User: What surface of the target, small ribosomal subunit protein uS9, does this nanobody cover?

Target: MAEKITQYLGTGRRKTSVARVRLIPGGQGVEINGKAMDEYFGGRAILSRIVEQPLALTETLNKFAVKVNVVGGGNSGQAGAIRHGVARALLLADESLKEALREAGFLTRDSRMVERKKYGKKKARRSPQFSKR

Starting nanobody: QVQLVESGGGVVQAGGSLRLSCAASGSTSSITNMAWYRQAPGNVRRLVAAISTSSGSTNYEDSVRGRFTISRDNAENTVSLQMNSLKPEDTAIYYCNVVFRGGPPGEYYRSWGQGTQVTVSS

Expert: It covers the target's N-terminal segment and neighboring strands and loops. The binder's CDR3 runs along target Ala2 to Gln7, pairing backbone to backbone, while CDR1 and CDR2 meet the loop around target Gln28. Numbering is sequential along each chain, with no antibody scheme. All structures and binding effects here are computed estimates, untested by experiment.

User: Imagine a design that differs from the start only by F100W+R110Q. How does its affinity compare?

Expert: Predicted affinity is lower. In the starting CDR3, Phe100 rests against target Ala2. Binder Arg110 lies against target Glu3 and Ile5 and hydrogen-bonds to the backbones of Glu3 and Pro25. The mutant cannot be placed reliably on the target, so its contacts are unknown, and neither mutation can be blamed alone.

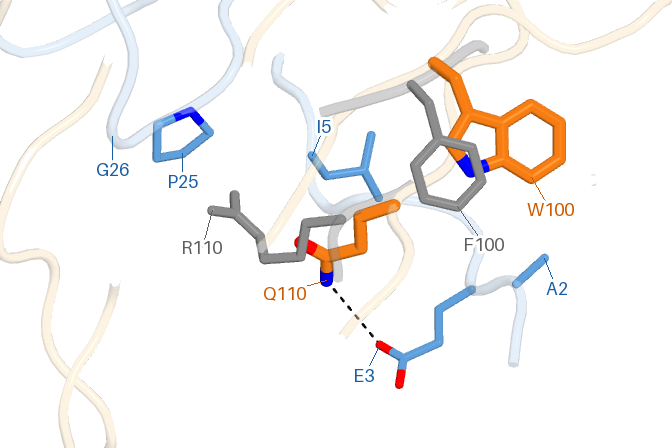
F100W+R110Q is shown with old side chains gray, new ones orange, and target Ala2, Glu3, Ile5 and Pro25 blue. Dashes in these pictures mark polar contacts in a single prediction; the text counts only contacts that most of the models share.

User: Suppose Y108I is introduced. What happens to binding?

Expert: Binding is predicted to decrease. Tyr108 in CDR3 pairs its backbone with target Ile5 and leans on target Ile24 and Lys67. Isoleucine keeps the pairing and touches Ile5, Gln7 and Ile24, but loses Lys67. The binder also shifts, giving up hydrogen bonds to target Gln28 and a contact with Asn62. The long aromatic side chain may help seat the whole nanobody.

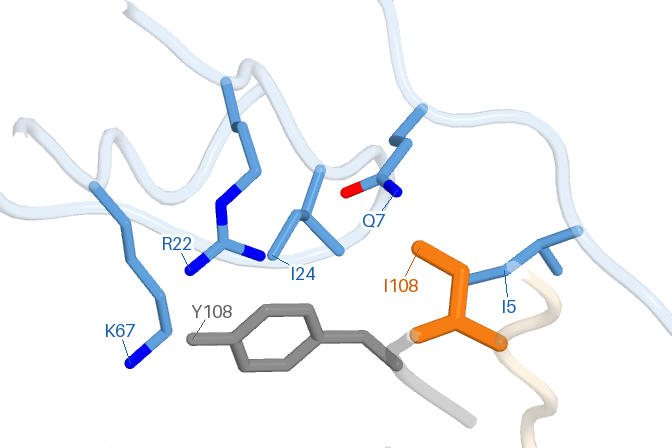
Y108I is shown with target Ile5, Gln7, Arg22, Ile24 and Lys67.

User: Is T32Q good or bad news for binding?

Expert: Neither, as predicted binding is about the same. This CDR1 position only grazes target Lys67 with either side chain. Elsewhere, binder Tyr108 gains contact with target Ile5 and Gln7, while binder Asn33 loses a hydrogen bond to the target's Gln28 backbone, changes that may offset each other.

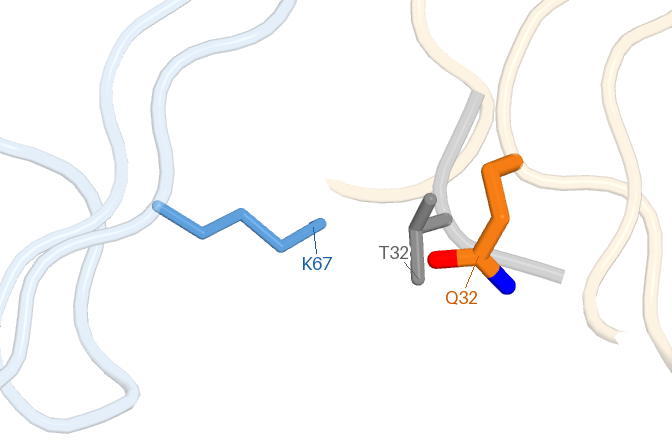
T32Q is shown with target Lys67.

User: If R110F is made, does binding change?

Expert: Yes, it is expected to suffer. Phenylalanine removes the charge and side-chain hydrogen-bond donors that this CDR3 arginine offers near target Glu3 and Pro25. A rigid ring may fit poorly there, but no dependable binding arrangement emerges to show that.

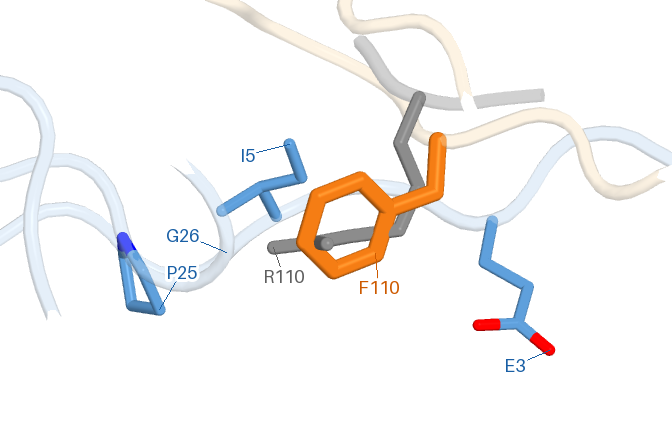
R110F is shown with target Glu3, Ile5, Pro25 and Gly26.

User: Is the R110L design predicted to be the better binder?

Expert: No, it is predicted to be worse. Leucine could in principle mimic the arginine's hydrocarbon stem against target Ile5, but the binder's placement is again uncertain. Together with phenylalanine, this suggests that hydrophobic bulk alone does not satisfy the position. The starting design remains the running best.

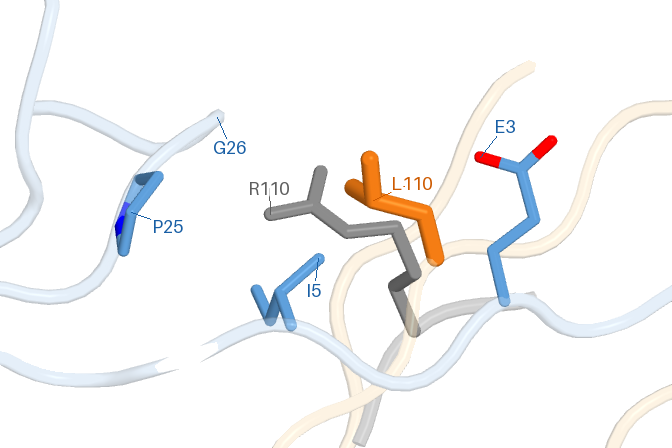
R110L is shown with target Glu3, Ile5, Pro25 and Gly26.

User: Is binding lower or higher after S54L?

Expert: Higher, by prediction. Ser54 in CDR2 hardly reaches target Ala36, whereas leucine settles against target Glu31. Even charged residues have methylene groups to pack against, and the larger side chain probably exploits them. Binder Asn33 gains a hydrogen bond to target Lys67, and binder Asn59 one to the target's Asn62 backbone, although some contact with target Gln28 and Glu3 disappears. S54L is carried into the running best.

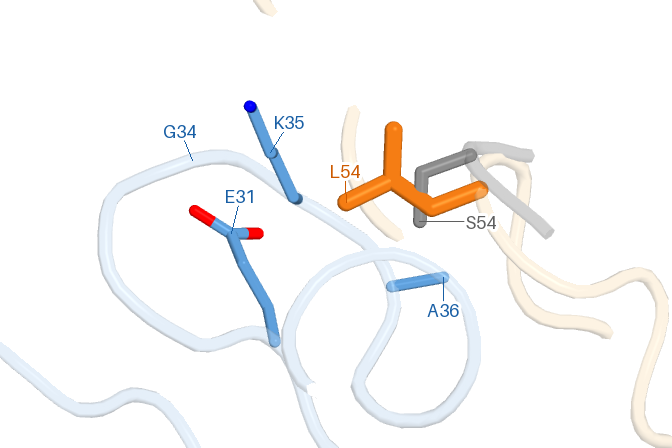
S54L is shown with target Glu31, Gly34, Lys35 and Ala36.

User: Picture the running best with A50G+N59S added. How does its affinity compare?

Expert: Predicted affinity is much higher. Both mutations shrink CDR2 residues. Ala50 sits against target Gly27, while glycine only brushes target Gln28. Ser59 keeps asparagine's packing against target Gln28 and Asn62, but hydrogen-bonds to Gln28 instead of the Asn62 backbone.

Binder Asn33 and the backbones of binder Ile51 and Ser52 also gain hydrogen bonds to Gln28. The smaller residues plausibly make room for that glutamine to nestle in, though their separate contributions are unknown. Both mutations are carried forward.

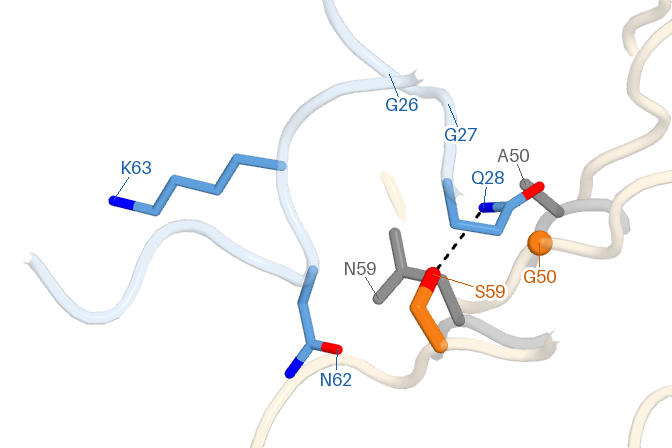
A50G+N59S is shown with target Gly27, Gln28 and Asn62.

User: What happens to binding with I51M+Y109L?

Expert: Predicted binding stays put. Position 51 in CDR2 bonds to target Gln28 through its backbone, which methionine also does. In CDR3, Tyr109 lies along target Glu3 and Lys4, whereas leucine touches Ala2. Binder Ser52 and Gly106 lose hydrogen bonds, and binder Glu107 loses packing against target Lys4. The contacts do not explain why this costs so little. Neither mutation is kept.

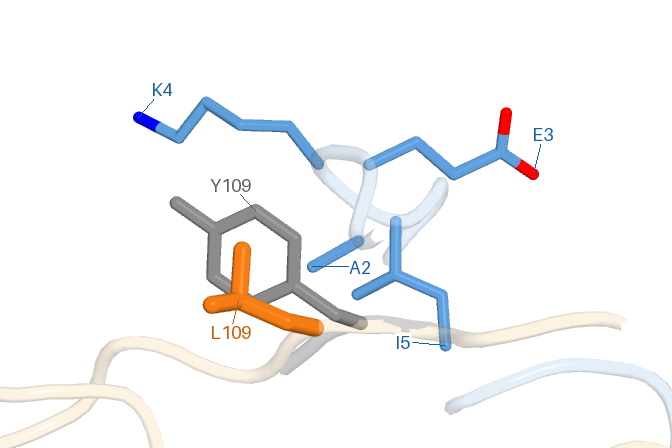
Y109L is shown with target Ala2, Glu3, Lys4 and Ile5.

User: Is I51L+V99R good or bad news for binding?

Expert: Bad news: predicted binding falls sharply. Binder Ile51 offers its backbone to target Gln28, and Val99 in CDR3 touches target Ile5. The mutant yields no trustworthy complex. Since position 51 tolerates methionine, a long, charged arginine beside hydrophobic Ile5 is the likelier problem, but this pair does not isolate it.

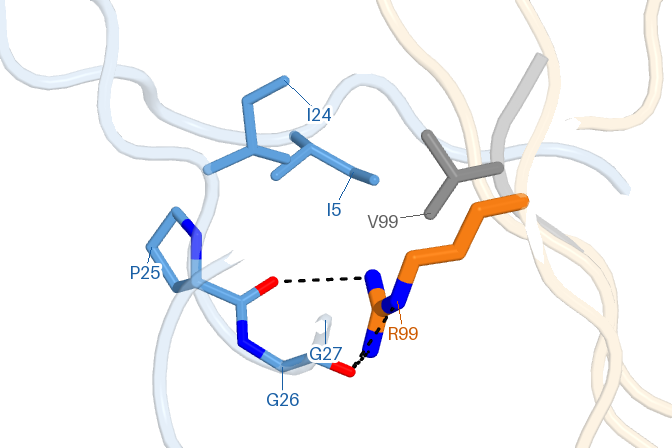
V99R is shown with target Ile5, Ile24, Pro25, Gly26 and Gly27.

User: If V99Q is made, does binding change?

Expert: Yes, it is expected to improve. Glutamine preserves valine's contact with target Ile5 and adds a hydrogen bond to the target's Pro25 backbone. A neutral amide seems to suit this spot, where hydrophobic surface borders exposed backbone.

Binder Arg110 also gains a salt bridge with target Glu3, and binder Asn33 meets target Gly27, so the benefit may be partly indirect. CDR1 hydrogen bonds to target Lys67 disappear, as does binder Leu47's contact with target Gly26. V99Q joins the running best.

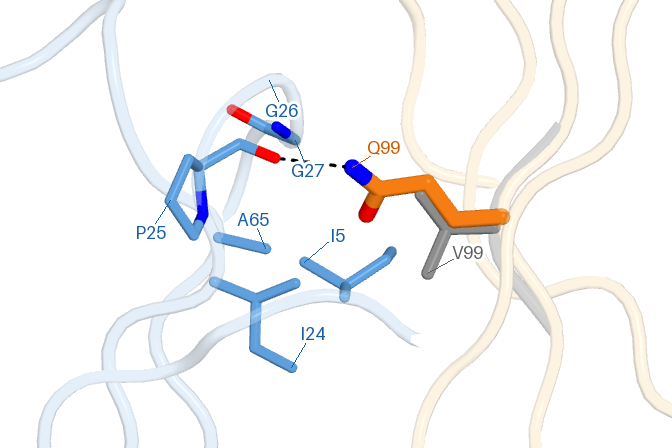
V99Q is shown with target Ile5, Ile24, Pro25, Gly26 and Gly27.

User: Is the L54E design predicted to be the better binder?

Expert: No, it is predicted to be worse. In the running best, Leu54 of CDR2 nestles against target Glu31, Lys35 and Ala36. Glutamate forms a salt bridge with target Lys67 but brings its negative charge close to Glu31. Binder Asn33 and Ile51 also lose hydrogen bonds to target Gln28. Repulsion and lost contacts apparently outweigh the new bridge.

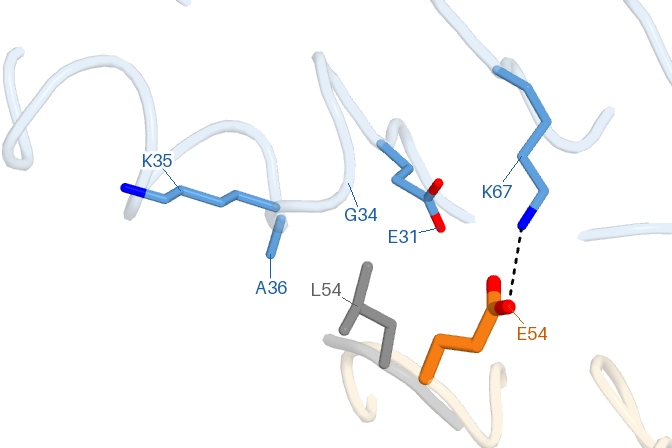
L54E is shown with target Glu31, Lys35, Ala36 and Lys67.

User: Is binding lower or higher after Y109W+R110I?

Expert: Lower, as modeled. In CDR3, tryptophan retains tyrosine's contacts with target Glu3 and Lys4 and adds Ala2. Isoleucine retains arginine's backbone pairing with Glu3 and its packing against Glu3 and Ile5, but cannot form the salt bridge. That loss may contribute, although the two mutations cannot be separated here.

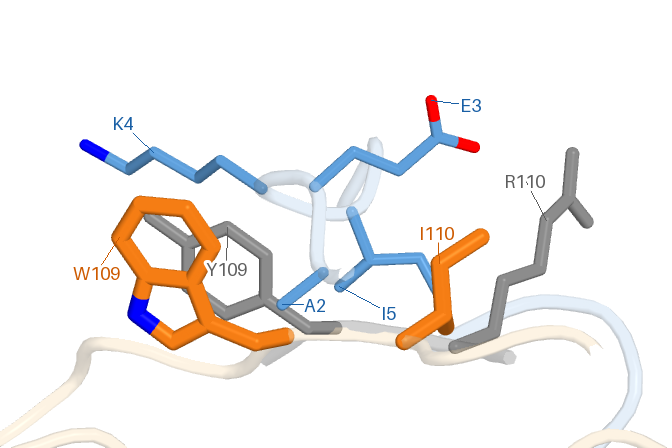
Y109W+R110I is shown with target Ala2, Glu3, Lys4 and Ile5.

User: Imagine the running best changed only by S59G. How does its affinity compare?

Expert: Predicted affinity is comparable. Ser59 in CDR2 hydrogen-bonds to target Gln28 and touches Asn62. Glycine bonds to Gln28 through its backbone instead, while binder Asn33 loses a bond to that residue. The serine hydroxyl therefore looks dispensable, but without a gain, Ser59 stays.

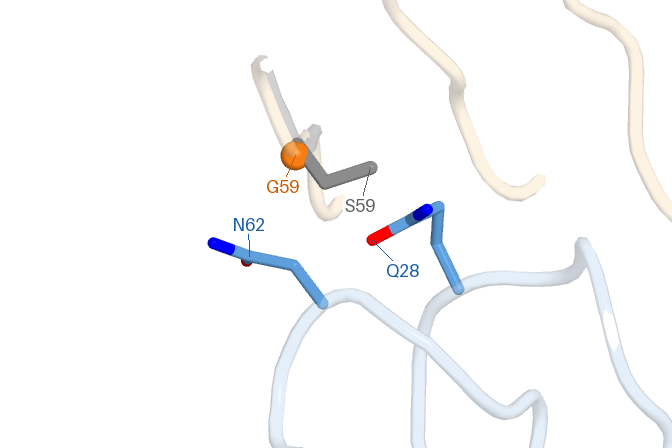
S59G is shown with target Gln28 and Asn62.

User: Suppose Q99I+R110N is introduced. What happens to binding?

Expert: It is predicted to hold steady. In CDR3, Ile99 keeps the contact with target Ile5 and trades the Pro25 hydrogen bond for packing against target Ile24. Asn110 keeps the backbone pairing with target Glu3 and the Ile5 contact, without the salt bridge. So arginine is replaceable in this setting. Perhaps the added packing compensates, or a small polar residue suits position 110 better than a hydrophobic one. The running best is unchanged.

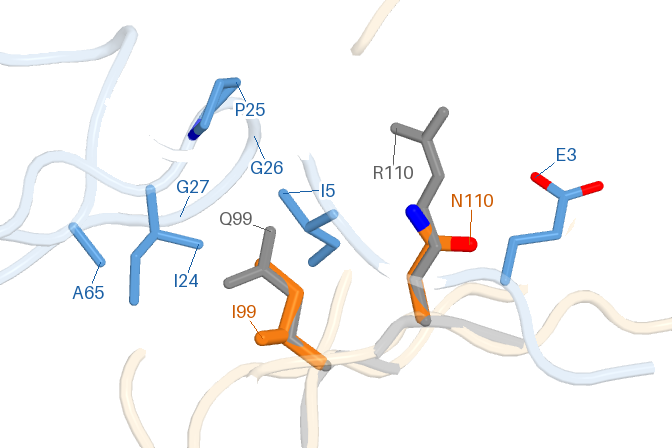
Q99I+R110N is shown with target Glu3, Ile5, Ile24 and Pro25.

User: Is Y109F good or bad news for binding?

Expert: The prediction is neutral. Phenylalanine lies along target Glu3 and Lys4 just as the CDR3 tyrosine does, suggesting that the hydroxyl adds little. Tyr109 is retained.

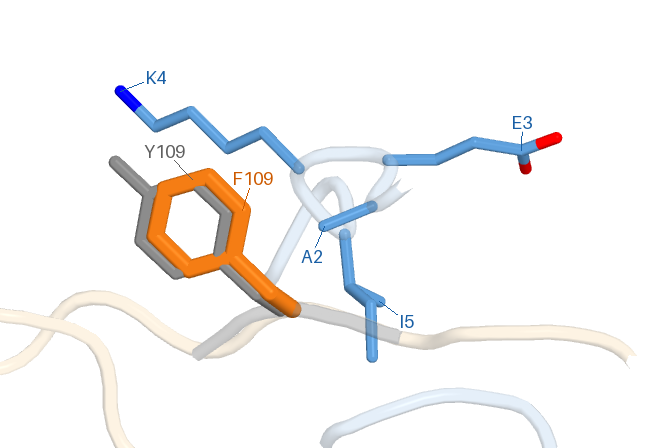
Y109F is shown with target Ala2, Glu3, Lys4 and Ile5.

User: Which design is best overall?

Expert: The one carrying A50G+S54L+N59S+V99Q. It is predicted to bind far better than the start, and its interface is modeled with confidence.

Final sequence: QVQLVESGGGVVQAGGSLRLSCAASGSTSSITNMAWYRQAPGNVRRLVAGISTLSGSTSYEDSVRGRFTISRDNAENTVSLQMNSLKPEDTAIYYCNVQFRGGPPGEYYRSWGQGTQVTVSS

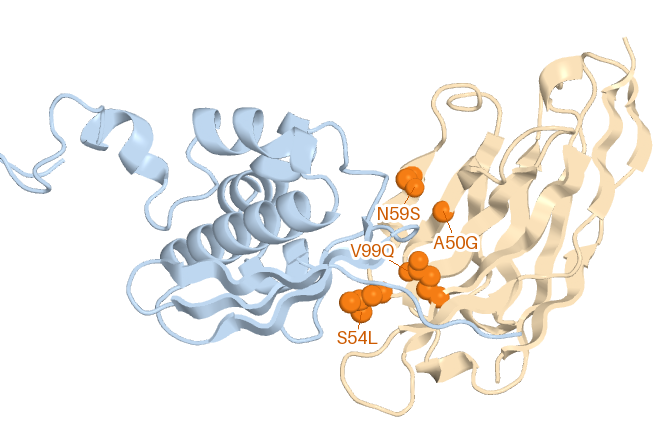
The whole final complex is shown with the target pale blue, the binder pale orange, and side chains that differ from the start as orange spheres.

User: What does this target want from a binder?

Expert: The predictions favor a CDR3 whose residues 108 and 110 pair with the backbones of target Ile5 and Glu3. Tyrosine is preferred over isoleucine at 108. Arginine suits 110, with asparagine tolerated alongside Ile99, while 109 is more permissive. Binder position 99 favors an uncharged side chain that touches target Ile5 and reaches toward Ile24 or Pro25.

In CDR2, they favor small residues at 50 and 59 together, with target Gln28 held by hydrogen bonds, and leucine at 54 against target Glu31, Lys35 and Ala36. They argue against a negative charge at 54, hydrophobic replacements at 110, and the pairs F100W+R110Q and, above all, I51L+V99R.